The starting design is a 125-residue nanobody that, as modelled, has no settled position on its target, the NGG1p interacting factor NIF3 from Bacteriovoracales. All structures and outcomes here are computed, and none has been checked by experiment.

Target sequence: MVKLVFYIPKNEEKPVLDAIFAAGAGQIGNYINCCFKTEGFGQFMAKVGANPKIGKINELETVVEYRIETICPKSKLDDVLVALRKTHPYEEPAIDVFELYNKI

Starting nanobody: QVQLVESGGGLVQTGGSLRLSCAASGRTDSTKAMGWFRQAPGKEREFVSSIKLRTGITFYANSVKGRFTISRDNAKNTVYLQMNSLKAEDTAVYYCAALTNPYGSLLSLNYYDYWGQGTQVTVSS

Predicted starting complex, target first:
Amino acid sequence: MVKLVFYIPKNEEKPVLDAIFAAGAGQIGNYINCCFKTEGFGQFMAKVGANPKIGKINELETVVEYRIETICPKSKLDDVLVALRKTHPYEEPAIDVFELYNKI
Amino acid sequence: QVQLVESGGGLVQTGGSLRLSCAASGRTDSTKAMGWFRQAPGKEREFVSSIKLRTGITFYANSVKGRFTISRDNAKNTVYLQMNSLKAEDTAVYYCAALTNPYGSLLSLNYYDYWGQGTQVTVSS
Repeated sequence: MVKLVFYIPKNEEKPVLDAIFAAGAGQIGNYINCCFKTEGFGQFMAKVGANPKIGKINELETVVEYRIETICPKSKLDDVLVALRKTHPYEEPAIDVFELYNKI
Repeated sequence: QVQLVESGGGLVQTGGSLRLSCAASGRTDSTKAMGWFRQAPGKEREFVSSIKLRTGITFYANSVKGRFTISRDNAKNTVYLQMNSLKAEDTAVYYCAALTNPYGSLLSLNYYDYWGQGTQVTVSS
């Protein structure tokens, strides 16, 4: 079992969740579509070498996001990651995978 | 510096088709995605379609799914919007936009760094 964590703008998550649950994430016993969502603020600042129209160089940008976490079998992880990247609206989404202690 | 030039707008009857083009020039090597937005008179600019340039993965507003197709020609630094089955509601100025932020949503105009001047699409009934 792994814990899959990713970040997504608020109100853009449903197609991504539908895709990863169909690929095998979010099953806990007889329950499906299981996840936890935390609302928060993602932030970044463009450096010299970036040329943003919005979020001027050296100005902090803030976005309302969900941090979404769900559980996934290791055997389905590759299919789940393909589904996540195929549907996620960010070019380079932040995706974290944590191996879980399953002997507890 | 990325410059974007749209072309292919015009007048078309309901049910007709148009193909928009957007040519990018300048420092295009940092561009991660390109997209189309539209603005009807008196309305907010809204998302139409976008494409990740490296992978070809596409996104569409619900109102255009099945009728519009975005595509890319990376060798020409150009994206296209094939608009089929046009409706009166599709009448707007269509803007091409480029996104360089790898953490920016392709669905939101706020993340697009560079914008074209727009091309008018008018669908007469």

Residues are numbered sequentially along each chain, not by an antibody scheme. Each variant is compared with the parent, the best design up to that point, and only an improvement replaces it.

L107K/Y114T changes two residues in the binder's CDR3, neither with identifiable partners yet. Against the target, it is a predicted regression from the parent. The binder remains unplaced, so contacts cannot explain the loss, and neither substitution can be blamed alone.

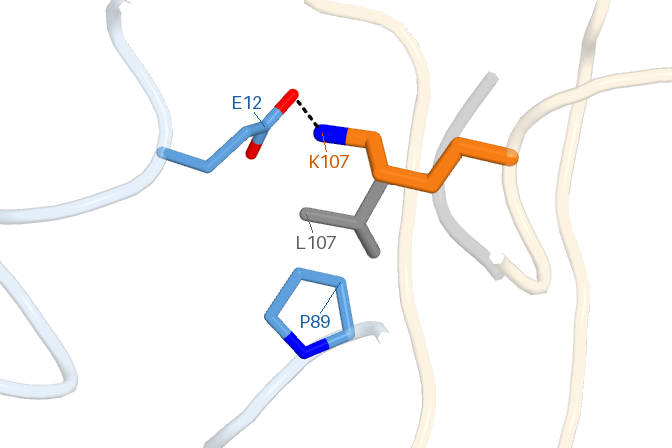
L107K near target Glu12 and Pro89, with the old side chain gray, the new one orange and target residues blue. The close-ups each come from a single predicted structure, whose polar contacts are dashed; some don't hold up in repeat predictions, and the text doesn't count them.

L107N changes only the leucine, whose contacts are still undefined. Given this substitution, the binder will likely bind the target worse. No reliable pose emerges, but the cost of a similarly sized polar side chain suggests that hydrophobicity matters here.

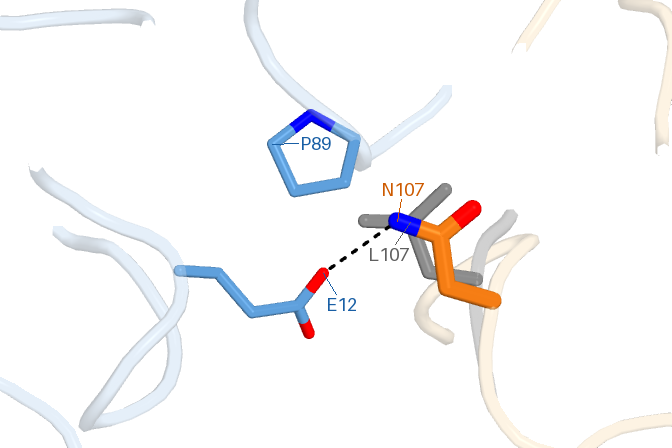
L107N near target Glu12 and Pro89.

N101S shortens a polar CDR3 residue with no assignable partners. In this variant, the binder's predicted hold is about the same. Its placement stays uncertain, and Asn101 is retained.

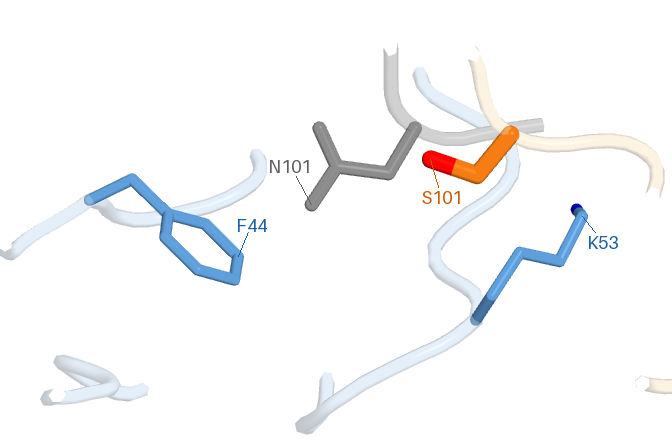
N101S near target Phe44 and Lys53.

G104T adds a side chain at a CDR3 glycine, also without defined contacts. Binding-wise, the variant is predicted to be improved, and it becomes the parent. The nanobody now takes a definite pose, with Thr104 against target Phe44. Threonine's methyl group may suit the aromatic ring, and its branching may also steady a flexible loop.

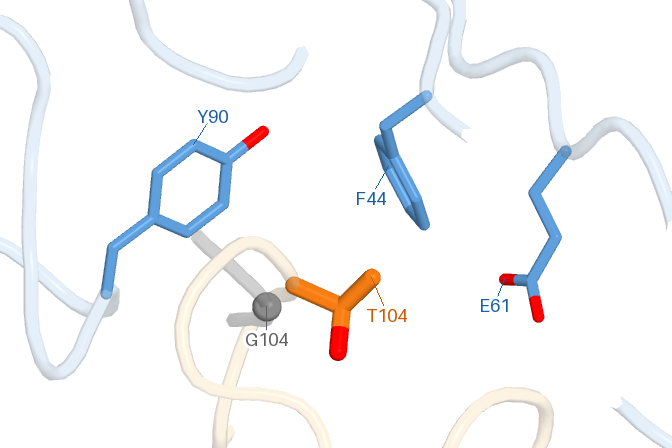
G104T near target Phe44, Glu61 and Tyr90.

L106Y replaces a CDR3 leucine that rests against target Tyr90 and hydrogen-bonds, backbone to backbone, with target Pro89. It renders the binder far less potent in the prediction. The defined pose is lost, possibly because tyrosine is too bulky where the two backbones meet.

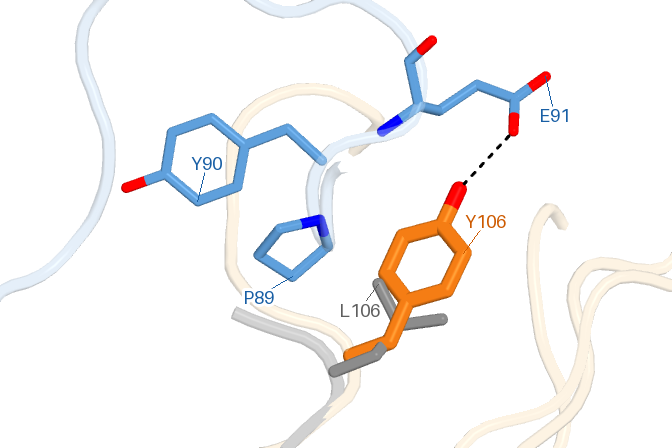
L106Y near target Pro89, Tyr90 and Glu91.

P102I replaces a CDR3 proline that lies against target Glu91 and Glu92 and makes main-chain hydrogen bonds with both. The computed result is a large regression from the parent, with no dependable pose. Proline's ring probably holds the backbone in the shape those bonds require, which isoleucine cannot enforce.

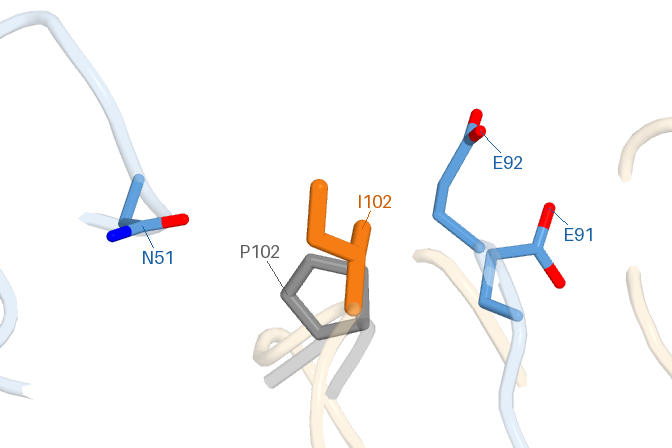
P102I near target Asn51, Glu91 and Glu92.

L106G removes the leucine side chain that meets target Tyr90, beside the backbone bond to target Pro89. With it, the binder is expected to bind far worse. Its placement becomes uncertain, although glycine could make the same backbone bond. Together with the tyrosine result, this suggests a need for a moderately sized aliphatic side chain.

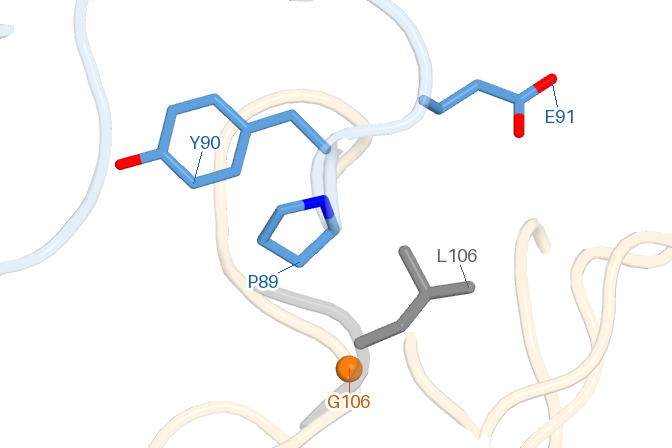
L106G near target Pro89, Tyr90 and Glu91.

S30Q lengthens a CDR1 serine that has no consistent contact with the target. The binder's modelled hold is essentially unchanged. Gln30 reaches target Asn51 and hydrogen-bonds to it, but such a peripheral bond may merely replace one with water. The parent keeps Ser30.

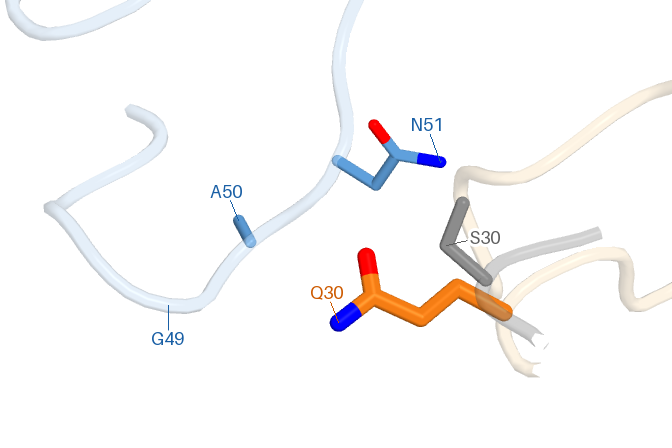
S30Q near target Gly49, Ala50 and Asn51.

S105Y replaces a CDR3 serine that hydrogen-bonds to target Glu12 and touches target Tyr90. Predicted binding is severely impaired, and the nanobody no longer docks convincingly. Tyrosine keeps a hydroxyl, but on a ring that probably overfills the space.

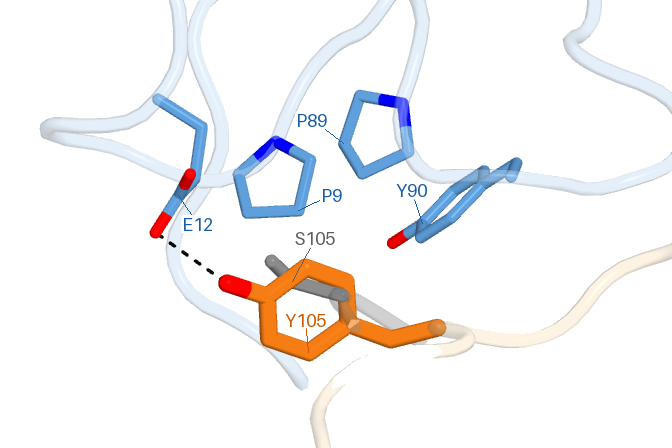
S105Y near target Pro9, Glu12, Pro89 and Tyr90.

S30T/R54P changes the unengaged CDR1 serine and a CDR2 arginine that forms a salt bridge with target Glu91. The pair is predicted to render the binder less potent. Thr30 finds no steady partner, while Pro54 touches target Glu91 without pairing with its charge. The missing salt bridge is a plausible cause, though the substitutions are not separated.

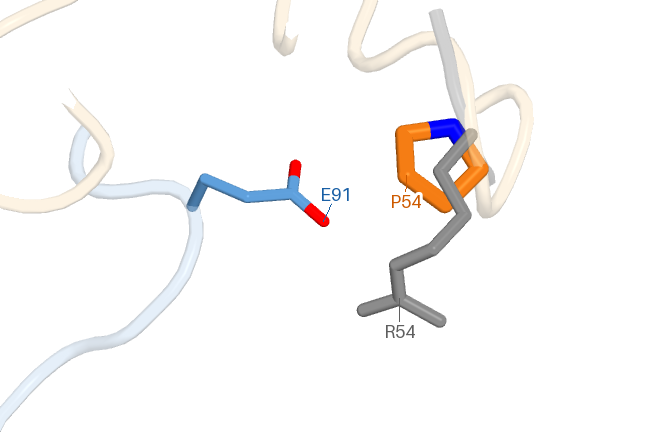
R54P near target Glu91.

K32R replaces a CDR1 lysine that leans on target Glu91. It is a computed improvement on the parent and is carried forward. Arg32 keeps that contact and forms salt bridges with both target Glu91 and Glu92. Since the charge is unchanged, the gain likely comes from arginine's longer reach and broad guanidinium group.

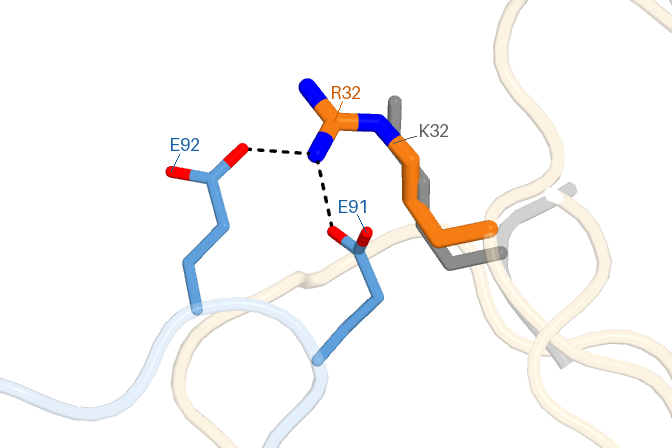
K32R near target Glu91 and Glu92.

L107T replaces a leucine that now sits against target Glu12 and Pro89. Given this substitution, the binder is expected to bind far worse, and its pose becomes unreliable. As with asparagine, and with lysine in the earlier pair, a more polar residue seems a poor substitute for leucine's hydrophobic cover of the proline ring.

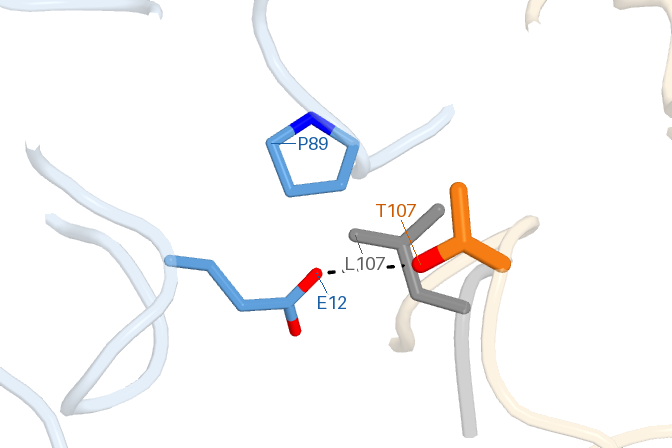
L107T near target Glu12 and Pro89.

Y112A trims a CDR3 tyrosine that makes no lasting target contact. In this variant, the predicted hold is far weaker, and the binder loses its defined position. Interface contacts do not explain this, but Tyr112 may support the loop from within the nanobody.

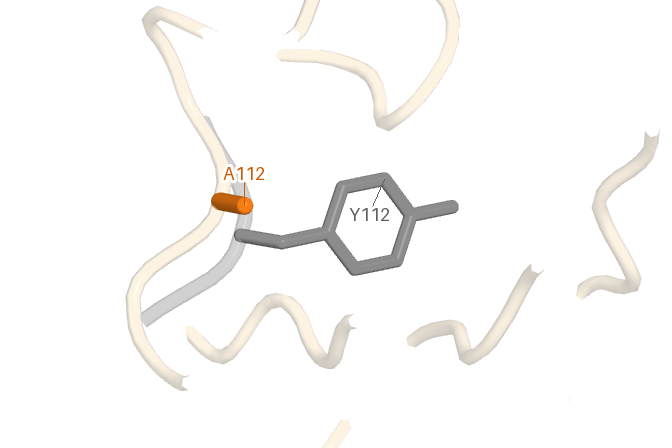
Y112A, with no target residue close enough to draw.

N101M replaces the CDR3 asparagine, which only grazes target Phe44. Binding-wise, the variant is modelled as impaired. Met101 settles against target Phe44 and Pro52, and binder Tyr103 also reaches that phenylalanine. However, binder Pro102 loses its packing with target Glu91, as does binder Ser105 with target Tyr90. Unlike serine, the longer side chain may draw the loop away from more valuable contacts.

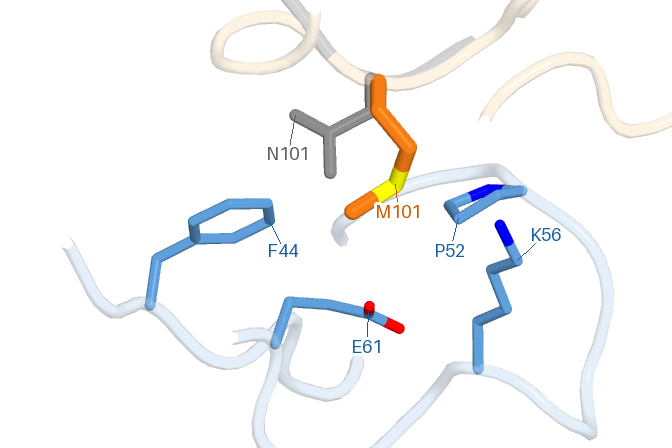
N101M near target Phe44, Pro52, Lys56 and Glu61.

F59D replaces a CDR2 phenylalanine that lies across target Thr87, His88 and Pro89. The substitution is computed to make the binder far less potent, leaving no trustworthy pose. A short, charged aspartate probably cannot cover this surface and would be costly to bury.

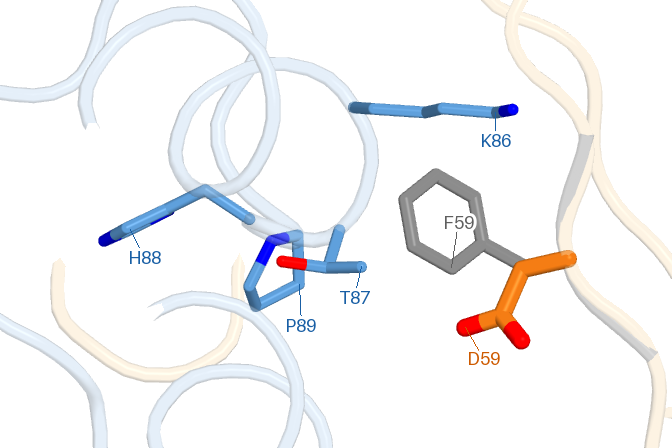
F59D, laid onto the parent's pose, near target Lys86, Thr87, His88 and Pro89.

Y111W enlarges a CDR3 aromatic residue that contacts target Val63. Against the target, it is a predicted improvement, and it becomes the parent. Trp111 spans target Phe44, Glu61 and Val63, so the larger ring likely covers this patch better. Elsewhere, binder Arg27 meets target Asn51, and binder Tyr114 hydrogen-bonds to that asparagine and to the backbone of target Pro52.

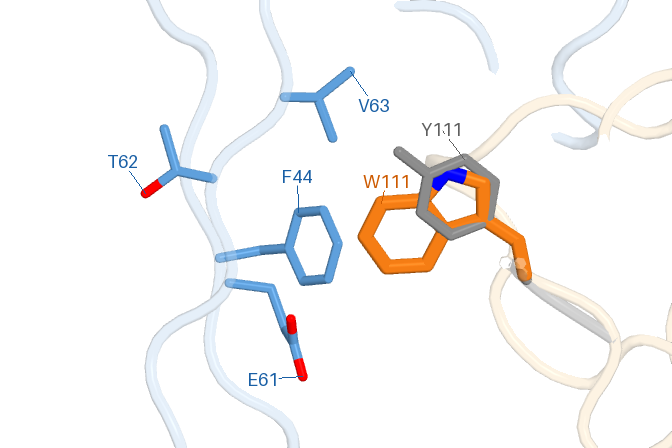
Y111W near target Phe44, Glu61, Thr62 and Val63.

K52F/L106V changes two loops. In CDR2, Lys52 hydrogen-bonds to the backbone of target His88 and Tyr90 and touches target Glu91. In CDR3, Leu106 meets target Tyr90 and bonds to the backbone of target Pro89. Given both substitutions, the binder is expected to bind better, and both are kept. Phe52 lies against target Tyr90 and Glu91, while Val106 keeps the backbone bond and shifts its packing to target Pro89. Binder Arg27, Thr100 and Tyr114 lose interactions with target Asn51. Better nonpolar fit may outweigh the lost hydrogen bonds, but neither substitution can be credited alone.

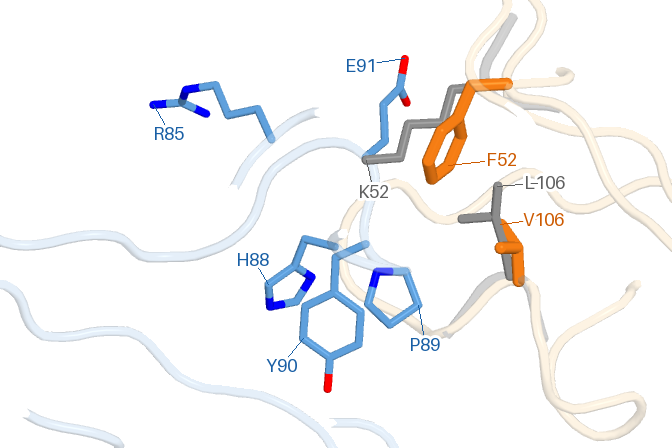
K52F/L106V near target Arg85, His88, Pro89, Tyr90 and Glu91.

W111Y puts tyrosine back where tryptophan covers target Phe44, Glu61 and Val63. In this variant, the computed hold is weaker, so tryptophan stays. Tyr111 only brushes target Val63, and a new hydrogen bond from binder Tyr103 to target Glu92 apparently does not compensate. The larger ring is thus preferred in both backgrounds.

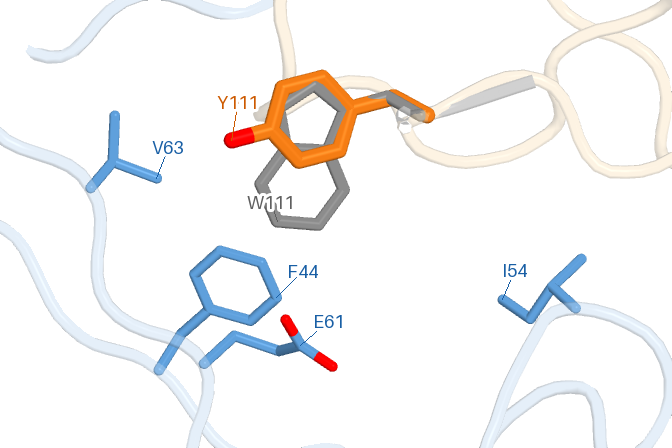
W111Y near target Phe44, Ile54, Glu61 and Val63.

The best design overall carries K32R/K52F/G104T/L106V/Y111W. It has a well-defined modelled interface and is predicted to bind far better than the starting nanobody.

Final sequence: QVQLVESGGGLVQTGGSLRLSCAASGRTDSTRAMGWFRQAPGKEREFVSSIFLRTGITFYANSVKGRFTISRDNAKNTVYLQMNSLKAEDTAVYYCAALTNPYTSVLSLNWYDYWGQGTQVTVSS

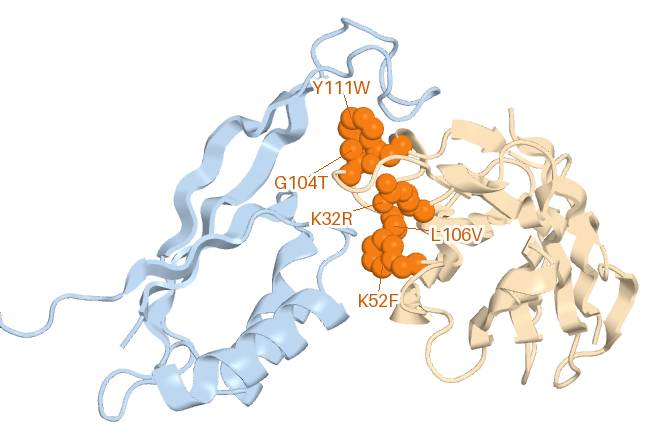
The final complex, with the target pale blue, the binder pale orange and side chains that differ from the start as orange spheres.

The predictions favor a binder that grips the target loop from His88 to Glu92. CDR3 pairs with that backbone through Pro102 and a modest aliphatic residue at 106, either leucine or, alongside Phe52, valine. Small, polar Ser105 bonds to target Glu12, while hydrophobic Leu107 and aromatic Phe59 cover target Pro89. Arginines at binder positions 32 and 54 match the acidic patch of target Glu91 and Glu92. Binder Thr104 and Trp111 engage a second patch around target Phe44, with the tryptophan extending to target Glu61 and Val63.

The predictions disfavor tyrosine at binder positions 105 and 106, glycine at 106, polar residues at 107, aspartate at 59 and methionine at 101. They also favor leaving binder Pro102 and Tyr112 intact, even though the tyrosine has no steady target contact. Extra contacts around target Asn51 appear dispensable.